# Substitutions in a minibinder against a CheW-like protein

The target is a CheW-like domain-containing protein from Erysipelotrichaceae.

Target sequence: MKNGEQDRQALAVTCGNVIVLLPIQMVKKVYAMEQVKGKNENQYLLEGVEYSGYFLYELLKQDKEMVNYAILIQCDDWDYILFVAKVLNVILLDEPCTLPFYMQRPPFSYIETCYPLDTQKIGYQLDLDELLHQHQIIDREAVYGK

Starting binder sequence: MSKEELEKLLEILEEAEEELEEIFEELFKEVSKADGKNKKKLMNYLTGMKDFINMSIKNLEHDIEELLEEIEEEEEE

All structures and outcomes here are predicted by a model, and none has been checked by experiment.

## The middle of helix 2 and the adjoining target loop

The first mutant combines p.Gly48Arg, p.Phe52Val and p.Met55Ser in the binder's second helix. Gly48 grazes target Met103, Ile122 and Tyr124, Phe52 rests against target Tyr102, Met103 and Phe108, and Met55 meets target Val18 and Phe108. The mutant scores far below the starting design and is dropped. It has no reliable pose, but shrinking two hydrophobic side chains plausibly removes needed packing.

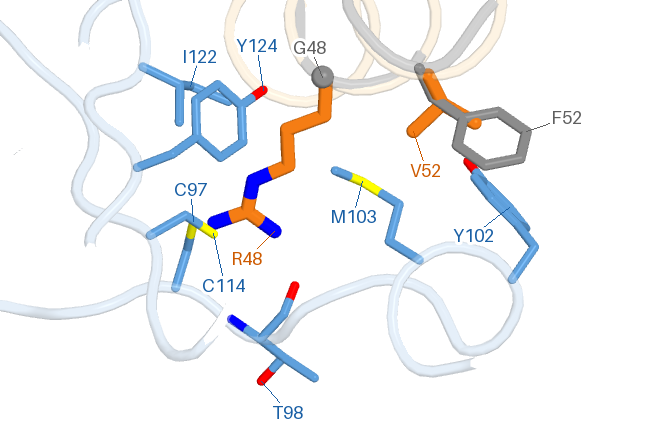
Substitutions p.Gly48Arg and p.Phe52Val are overlaid on the earlier pose near target Met103 and Tyr124, with old side chains gray, new ones orange and target residues blue. Throughout, dashed lines are the polar contacts of just the one model drawn; some don't hold up in repeat predictions, and the text doesn't count them.

Next, the starting design receives p.Asp51Phe, p.Lys58Asp and p.Asn59Gln. Asp51 hydrogen-bonds to target Tyr124, Lys58 forms a salt bridge with target Asp63, and Asn59 bonds to the backbone of target Leu60. This combination scores far below the start. The binder cannot be placed with confidence, so the cause remains open.

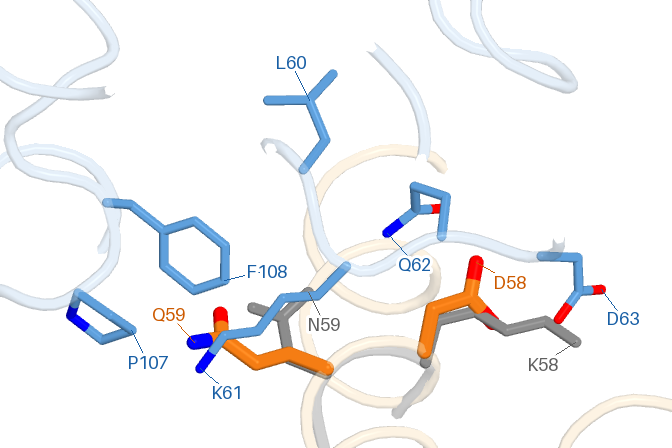
Substitutions p.Asn59Gln and p.Lys58Asp are overlaid on the earlier pose beside target Leu60 through Asp63.

With p.Gly48His, p.Lys58Gly and p.His62Tyr, the binder changes its lightly touching Gly48, its salt-bridging Lys58, and His62, which leans on target Lys61. The mutant scores above the start and becomes the best design so far. His48 fits against target Pro100, Cys114, Ile122 and Tyr124 and hydrogen-bonds to that tyrosine, while Tyr62 bonds to target Glu58. Filling the space beside glycine with a polar ring probably helps, although the three effects cannot be separated.

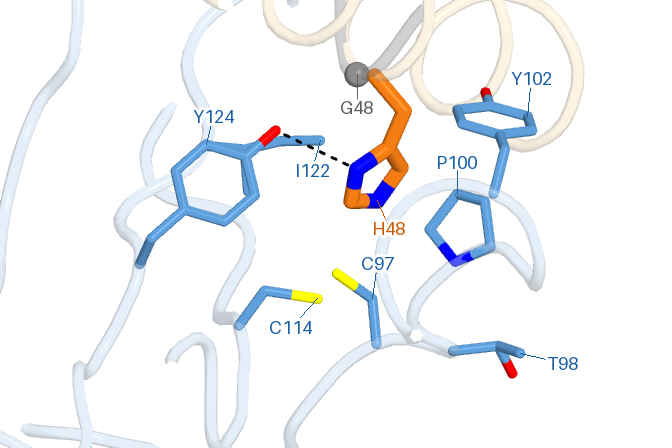
Substitution p.Gly48His is shown among target Pro100, Cys114, Ile122 and Tyr124.

On this new background come p.Phe28Tyr, p.Asp51Glu and p.Met55Ala. Phe28, in helix 1, touches target Gln120, while Asp51 bonds to target Tyr124 and Met55 covers target Val18 and Phe108. The result scores far below the best design so far, and no dependable pose emerges. Alanine may be too short to cover the patch, and glutamate may reach too far for the bond.

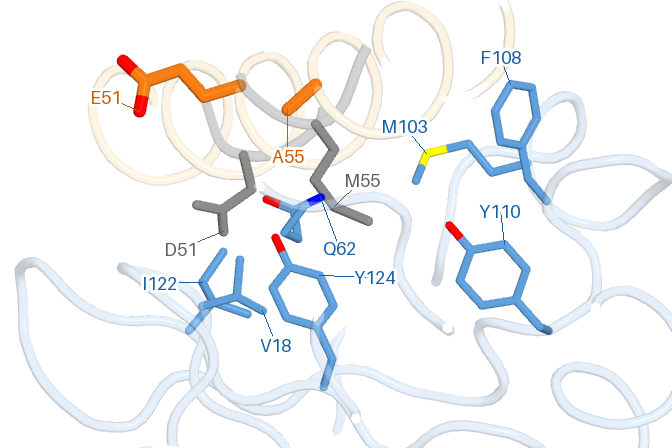
Substitutions p.Met55Ala and p.Asp51Glu appear with target Val18, Phe108 and Tyr124.

Another mutant carries p.Met49Trp, p.Met55Gln and p.Tyr62Thr. Met49 lies against target Tyr102, Met55 against target Val18 and Phe108, and Tyr62 against target Glu58 and Lys61. It scores far below the best design so far. The binder adopts a different pose, with Trp49 beside target Pro100 and Tyr124, Gln55 on target Gln62 and Asp63, and Thr62 without a stable partner. Tryptophan may be competing for the site His48 occupied.

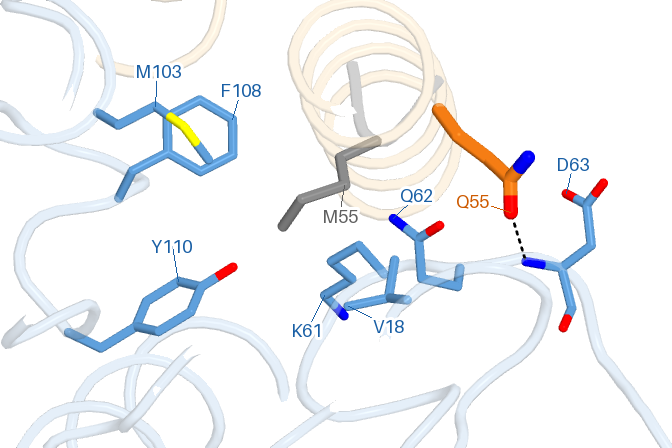
Substitution p.Met55Gln is drawn with target Val18, Gln62, Asp63 and Phe108.

The substitutions p.Tyr45Asp, p.Asp51His and p.Ser56Ala follow. Tyr45 and Ser56 only brush target Tyr102 and Phe108, respectively, whereas Asp51 bonds to target Tyr124. Together they score far below the best design so far. His51 still touches that tyrosine but makes no hydrogen bond. This loss is a likely contributor, since neither of the other two positions gives up a contact.

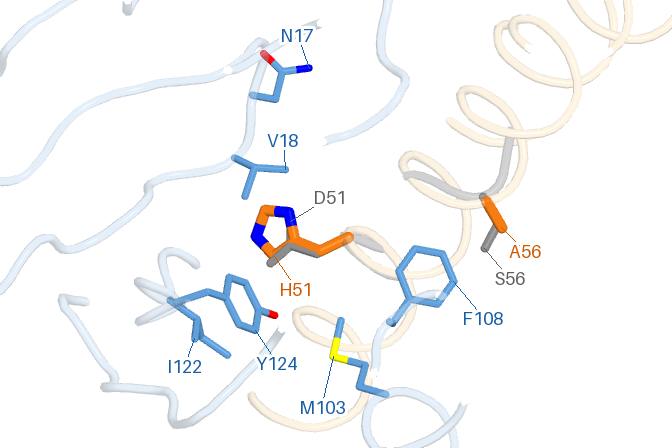
Target Phe108 and Tyr124 are shown beside p.Asp51His and p.Ser56Ala.

In the mutant with p.Thr47Asn, p.His48Tyr and p.Met49Lys, three neighbors change. Thr47 lies along target Gln120, Lys121 and Ile122, His48 bonds to target Tyr124, and Met49 touches target Tyr102. It scores below the best design so far. Asn47 trades its packing for a bond to the backbone of target Gln120, and Tyr48 stays in the site but loses target Tyr124. A ring alone may therefore be insufficient at position 48.

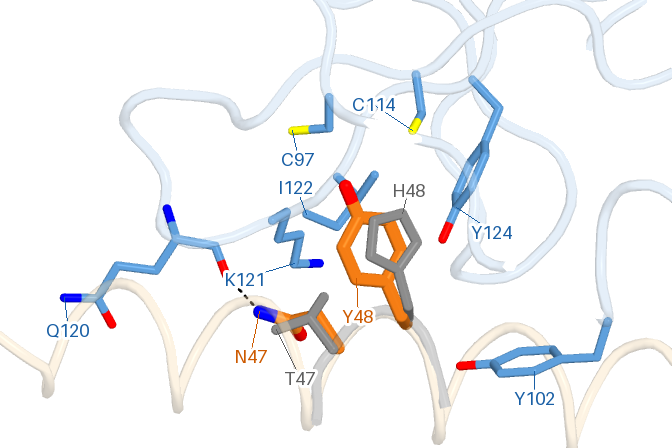
Substitutions p.His48Tyr and p.Thr47Asn are seen near target Cys114, Gln120, Ile122 and Tyr124.

## The rim and the hydrophobic patch

Now consider p.Glu5Lys, p.Asn44Arg and p.Glu61Lys. Glu5, in helix 1, has no lasting target contact, Asn44 skims target Ile122, and Glu61 sits near the like charge of target Asp63. Scoring above the best design so far, this mutant takes its place. Arg44 lies against target Cys97 and Pro116. Binder Lys61 pairs with target Asp63, and binder Asp63 regains a salt bridge to target Lys61. Turning repulsion into attraction is a plausible source of the gain.

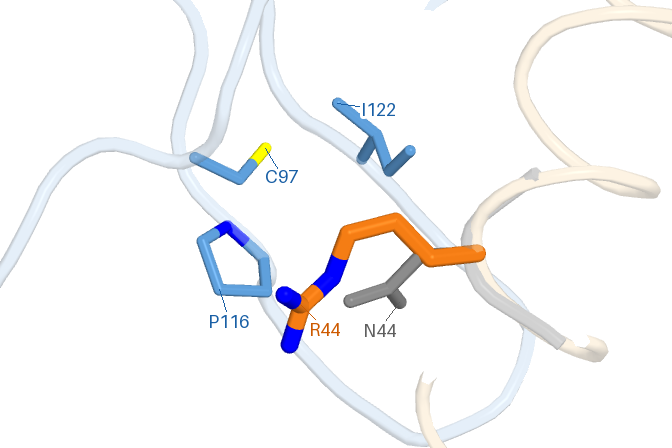
Substitution p.Asn44Arg is shown with target Cys97, Pro116 and Ile122.

That design then takes p.Phe28Ser, p.Arg44Glu and p.Ser56Thr. Phe28 contacts target Gln120, Arg44 contacts target Cys97 and Pro116, and Ser56 grazes target Phe108. The mutant scores about level with its parent and is not kept. All three new residues touch the target only lightly, while binder Ser32 gains a hydrogen bond to target Gln120. The arginine's packing thus seems dispensable, unless the new bond compensates.

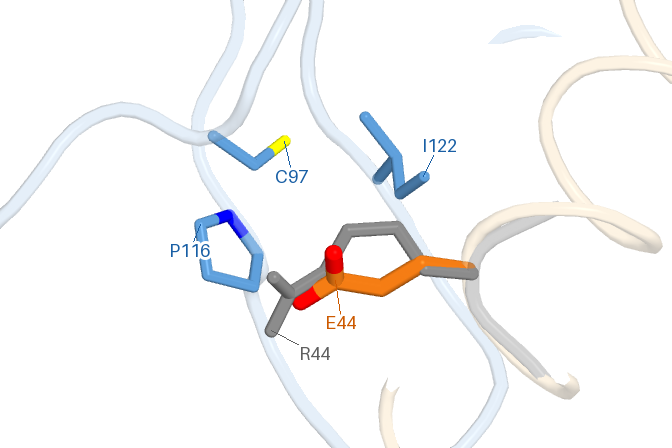
Target Cys97, Pro116 and Ile122 are drawn around p.Arg44Glu.

The next set is p.Phe28Asn, p.Phe52Leu and p.Gly58Met. Phe28 meets target Gln120, Phe52 sits on target Tyr102, Met103 and Phe108, and Gly58 scarcely reaches target Lys61 and Gln62. This mutant scores far below the best design so far. With no trustworthy pose, there are no contacts to show whether the lost rings or the added bulk at 58 matter more.

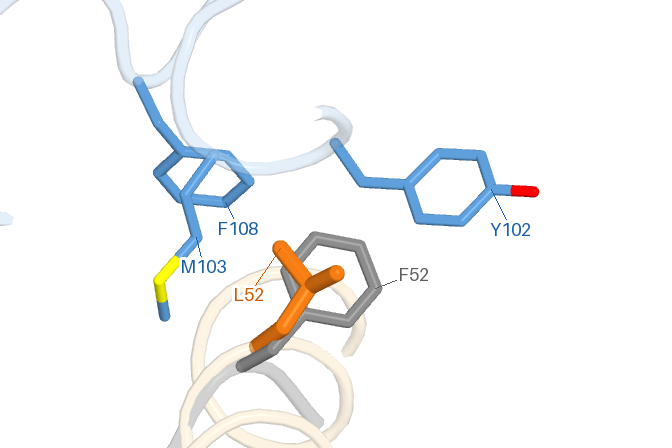
Substitution p.Phe52Leu appears beside target Tyr102, Met103 and Phe108.

Along helix 2, p.Asn54Glu, p.Met55Leu and p.Ile64Thr arrive together. Asn54 brushes target Asn17 and Gln62, Met55 covers target Val18 and Phe108, and Ile64 has no steady partner on the target. The mutant scores above the best design so far, and all three substitutions are carried forward. Glu54 hydrogen-bonds to the side chain and backbone of target Asn17 and touches target Val18. Leu55 preserves methionine's contacts and adds packing against target Gln62. The gain may come from adding polar contacts while keeping the hydrophobic patch covered.

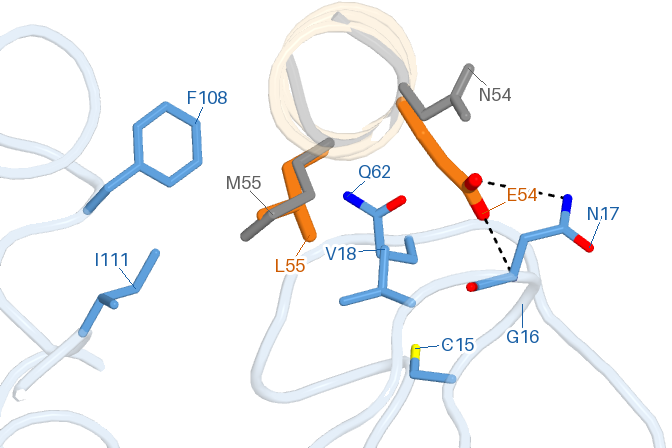
Substitutions p.Met55Leu and p.Asn54Glu are shown with target Asn17, Val18, Gln62 and Phe108.

## Around target Tyr124, Gln120 and Asn17

The substitutions p.Glu17Asn, p.Thr47Val and p.Asp51Asn involve both helices. Binder Glu17 lies near the like-charged target Asp63, Thr47 rests on target Gln120 through Ile122, and Asp51 bonds to target Tyr124. The mutant scores about the same as the best design so far, which stays. Val47 keeps the packing and Asn51 keeps the bond, suggesting that neither the hydroxyl at 47 nor the charge at 51 is essential. Removing the repulsion at 17 brings no evident net benefit.

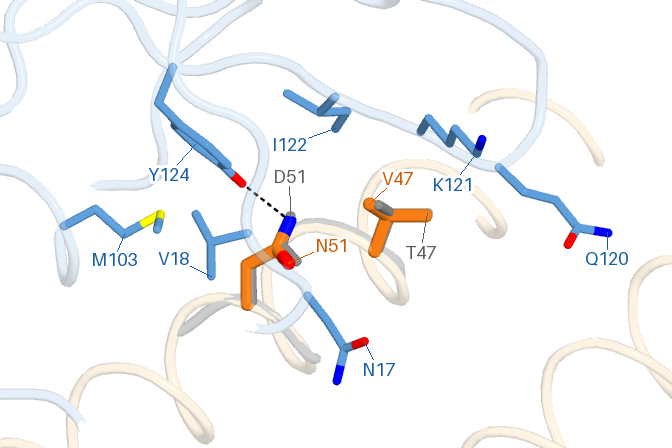
Substitutions p.Thr47Val and p.Asp51Asn are drawn with target Val18, Gln120, Ile122 and Tyr124.

Next come p.Met43Lys, p.Glu54Ile and p.Lys61His. Met43 touches target Gln120, Glu54 bonds to target Asn17, and binder Lys61 pairs with target Asp63. Against the best design so far, this mutant scores far below. Lys43 still reaches the target, but Ile54 cannot make glutamate's hydrogen bonds and His61 loses the salt bridge. Binder Tyr62 also loses its bond to target Glu58, so several polar losses probably add up.

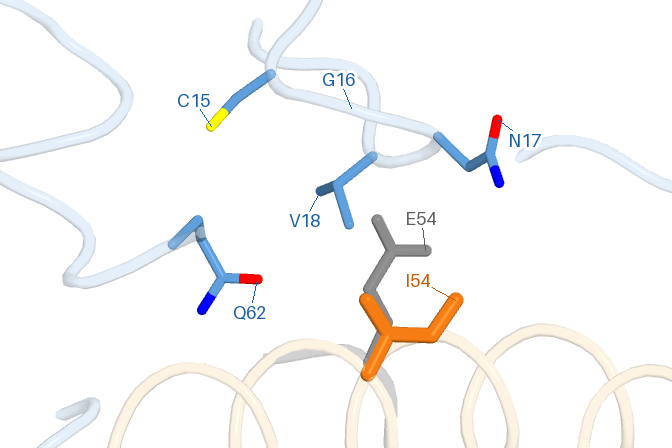
Substitution p.Glu54Ile is seen near target Asn17, Val18 and Gln62.

Here p.Tyr45Asp joins p.Thr47Val and p.Asp51Asn. Tyr45 has no persistent target contact, Thr47 lies along target Gln120 through Ile122, and Asp51 bonds to target Tyr124. The combination scores on a par with the best design so far and is set aside. Asn51 again preserves the hydrogen bond. Binder Glu54 loses its packing and its bond to the target backbone but holds the side chain of target Asn17, which may be enough.

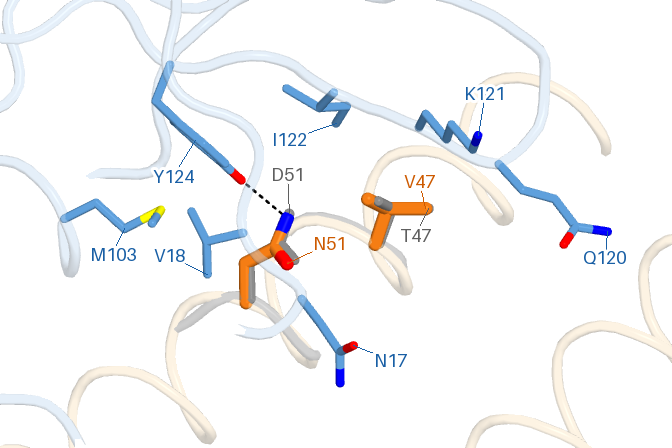
Target Asn17, Gln120, Ile122 and Tyr124 accompany p.Thr47Val and p.Asp51Asn.

Another mutant groups p.Phe28Ile, p.Met43Ile and p.Asp51Asn. Phe28 and Met43 both lean on target Gln120, and Asp51 bonds to target Tyr124. It scores roughly even with the best design so far and does not replace it. Both isoleucines maintain contact with the glutamine, and Asn51 retains the bond. The exact hydrophobic shape at 28 and 43 appears to matter little.

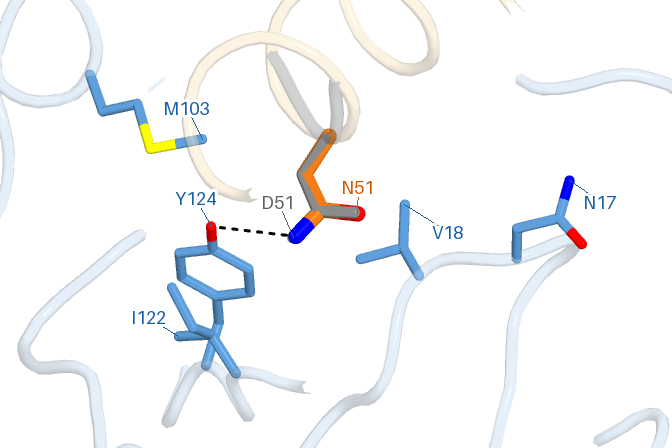
Substitution p.Asp51Asn is shown near target Val18 and Tyr124.

## Target Phe108 and the neighboring charged loop

With p.Arg44Tyr, p.Leu55Ile and p.Tyr62Trp, the changes span the interface. Arg44 touches target Cys97 and Pro116, Leu55 meets target Val18, Gln62 and Phe108, and Tyr62 bonds to target Glu58. The mutant scores below the best design so far. Tyr44 gains a bond to the backbone of target Thr98, but Ile55 loses packing against target Gln62, and Trp62 keeps its packing without the hydrogen bond. These similar side chains may lack the required geometry.

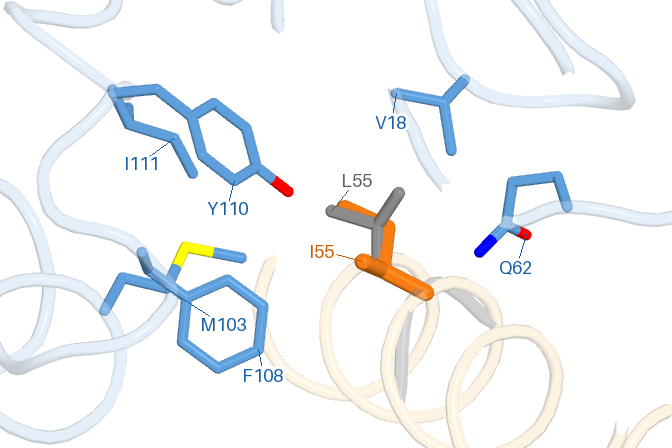
Substitution p.Leu55Ile appears with target Val18, Gln62 and Phe108.

The following mutant has p.Arg44Asp, p.Lys61Pro and p.Tyr62Lys. Arg44 rests on target Cys97 and Pro116, binder Lys61 pairs with target Asp63, and Tyr62 engages target Glu58 and Lys61. It scores far below the best design so far. Those contacts disappear, and binder Leu55 stops packing against target Gln62 and Phe108. Proline, which lacks a backbone amide hydrogen, may distort the helix as well as removing the salt bridge.

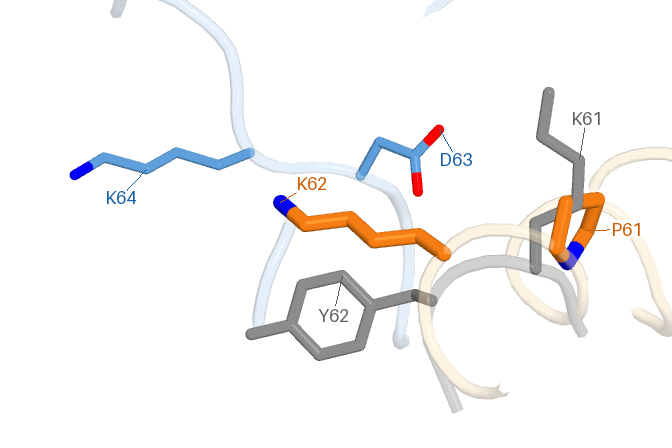
Substitutions p.Tyr62Lys and p.Lys61Pro are shown near target Asp63 and Lys64, with the old binder overlaid on the new pose.

In the middle of helix 2, p.His48Gly, p.Phe52Leu and p.Ser56Gly are combined. His48 fills the site beside target Tyr124, Phe52 covers target Tyr102, Met103 and Phe108, and Ser56 skims target Phe108. The result scores below the best design so far. Leu52 retains all three partners, but Gly48 makes only glancing contacts, and binder Glu54 loses its bonds to target Asn17. The emptied site probably contributes, and the added glycines may loosen the helix.

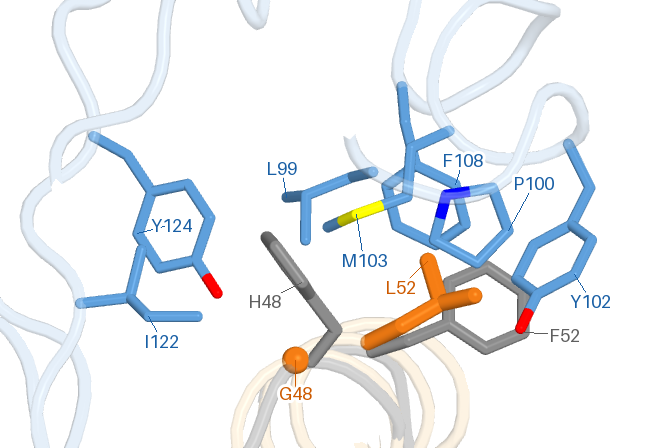
Substitutions p.His48Gly and p.Phe52Leu are drawn with target Pro100, Met103, Phe108 and Tyr124.

The substitutions p.Leu55Ile, p.Ser56Pro and p.Asn59Thr cluster around target Phe108. Leu55 and Asn59 rest against it and Ser56 grazes it, while Asn59 also bonds to the backbone of target Leu60 and Lys61. This mutant scores far below the best design so far and yields no credible pose. A helix disrupted by proline is a reasonable guess, though the other two substitutions may share the cost.

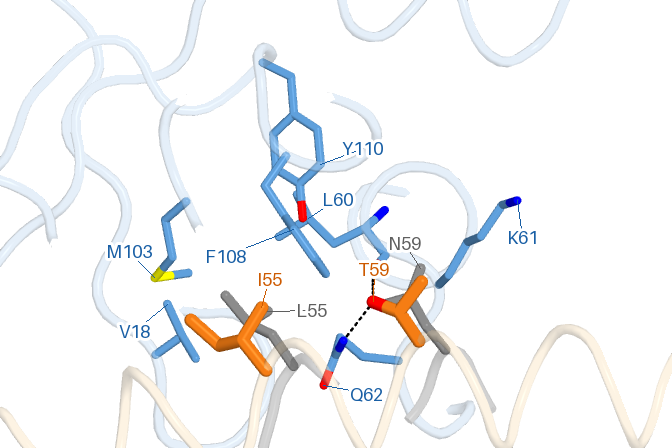
Substitutions p.Leu55Ile and p.Asn59Thr appear with target Val18, Leu60, Lys61 and Phe108.

## The whole interface

The best design overall scores far above the start. It carries p.Gly48His, p.Lys58Gly and p.His62Tyr, then p.Glu5Lys, p.Asn44Arg and p.Glu61Lys, and finally p.Asn54Glu, p.Met55Leu and p.Ile64Thr.

Final binder sequence: MSKEKLEKLLEILEEAEEELEEIFEELFKEVSKADGKNKKKLMRYLTHMKDFIELSIGNLKYDTEELLEEIEEEEEE

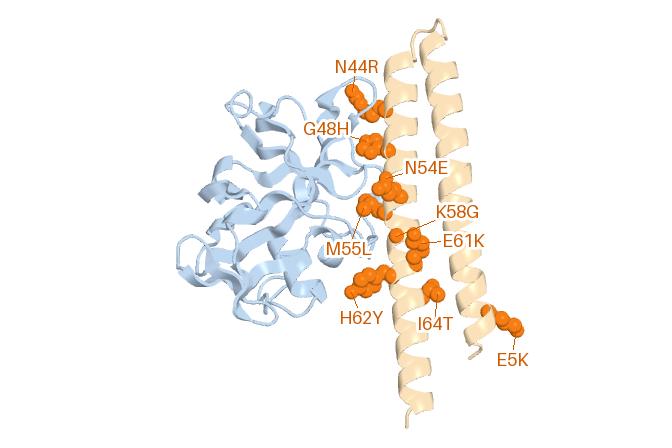
The final complex shows the target in pale blue and the binder in pale orange, with side chains that differ from the start as orange spheres.

The predictions favor a binder whose second helix carries most of the interface. At its center, they favor histidine at 48, filling the site by target Pro100, Cys114 and Ile122, and aspartate or asparagine at 51, with both positions hydrogen-bonding to target Tyr124. Phenylalanine at 52 and leucine or methionine at 55 cover the hydrophobic surface around target Val18, Met103 and Phe108.

Around that center, the preferred designs match polar partners: Glu54 for target Asn17, Asn59 for the target backbone at Leu60 and Lys61, binder Lys61 for target Asp63, and Tyr62 for target Glu58. Binder positions 28, 43, 44, 45 and 47 accept some alternatives, while Lys5 and Thr64 make no steady target contact and may simply be passengers.

The predictions disfavor small or polar residues at 55, replacements at 48 or 51 that lose the tyrosine bond, a negative charge at 61, and proline within helix 2. Because every mutant changes several residues at once, each preference is an inference from combined effects.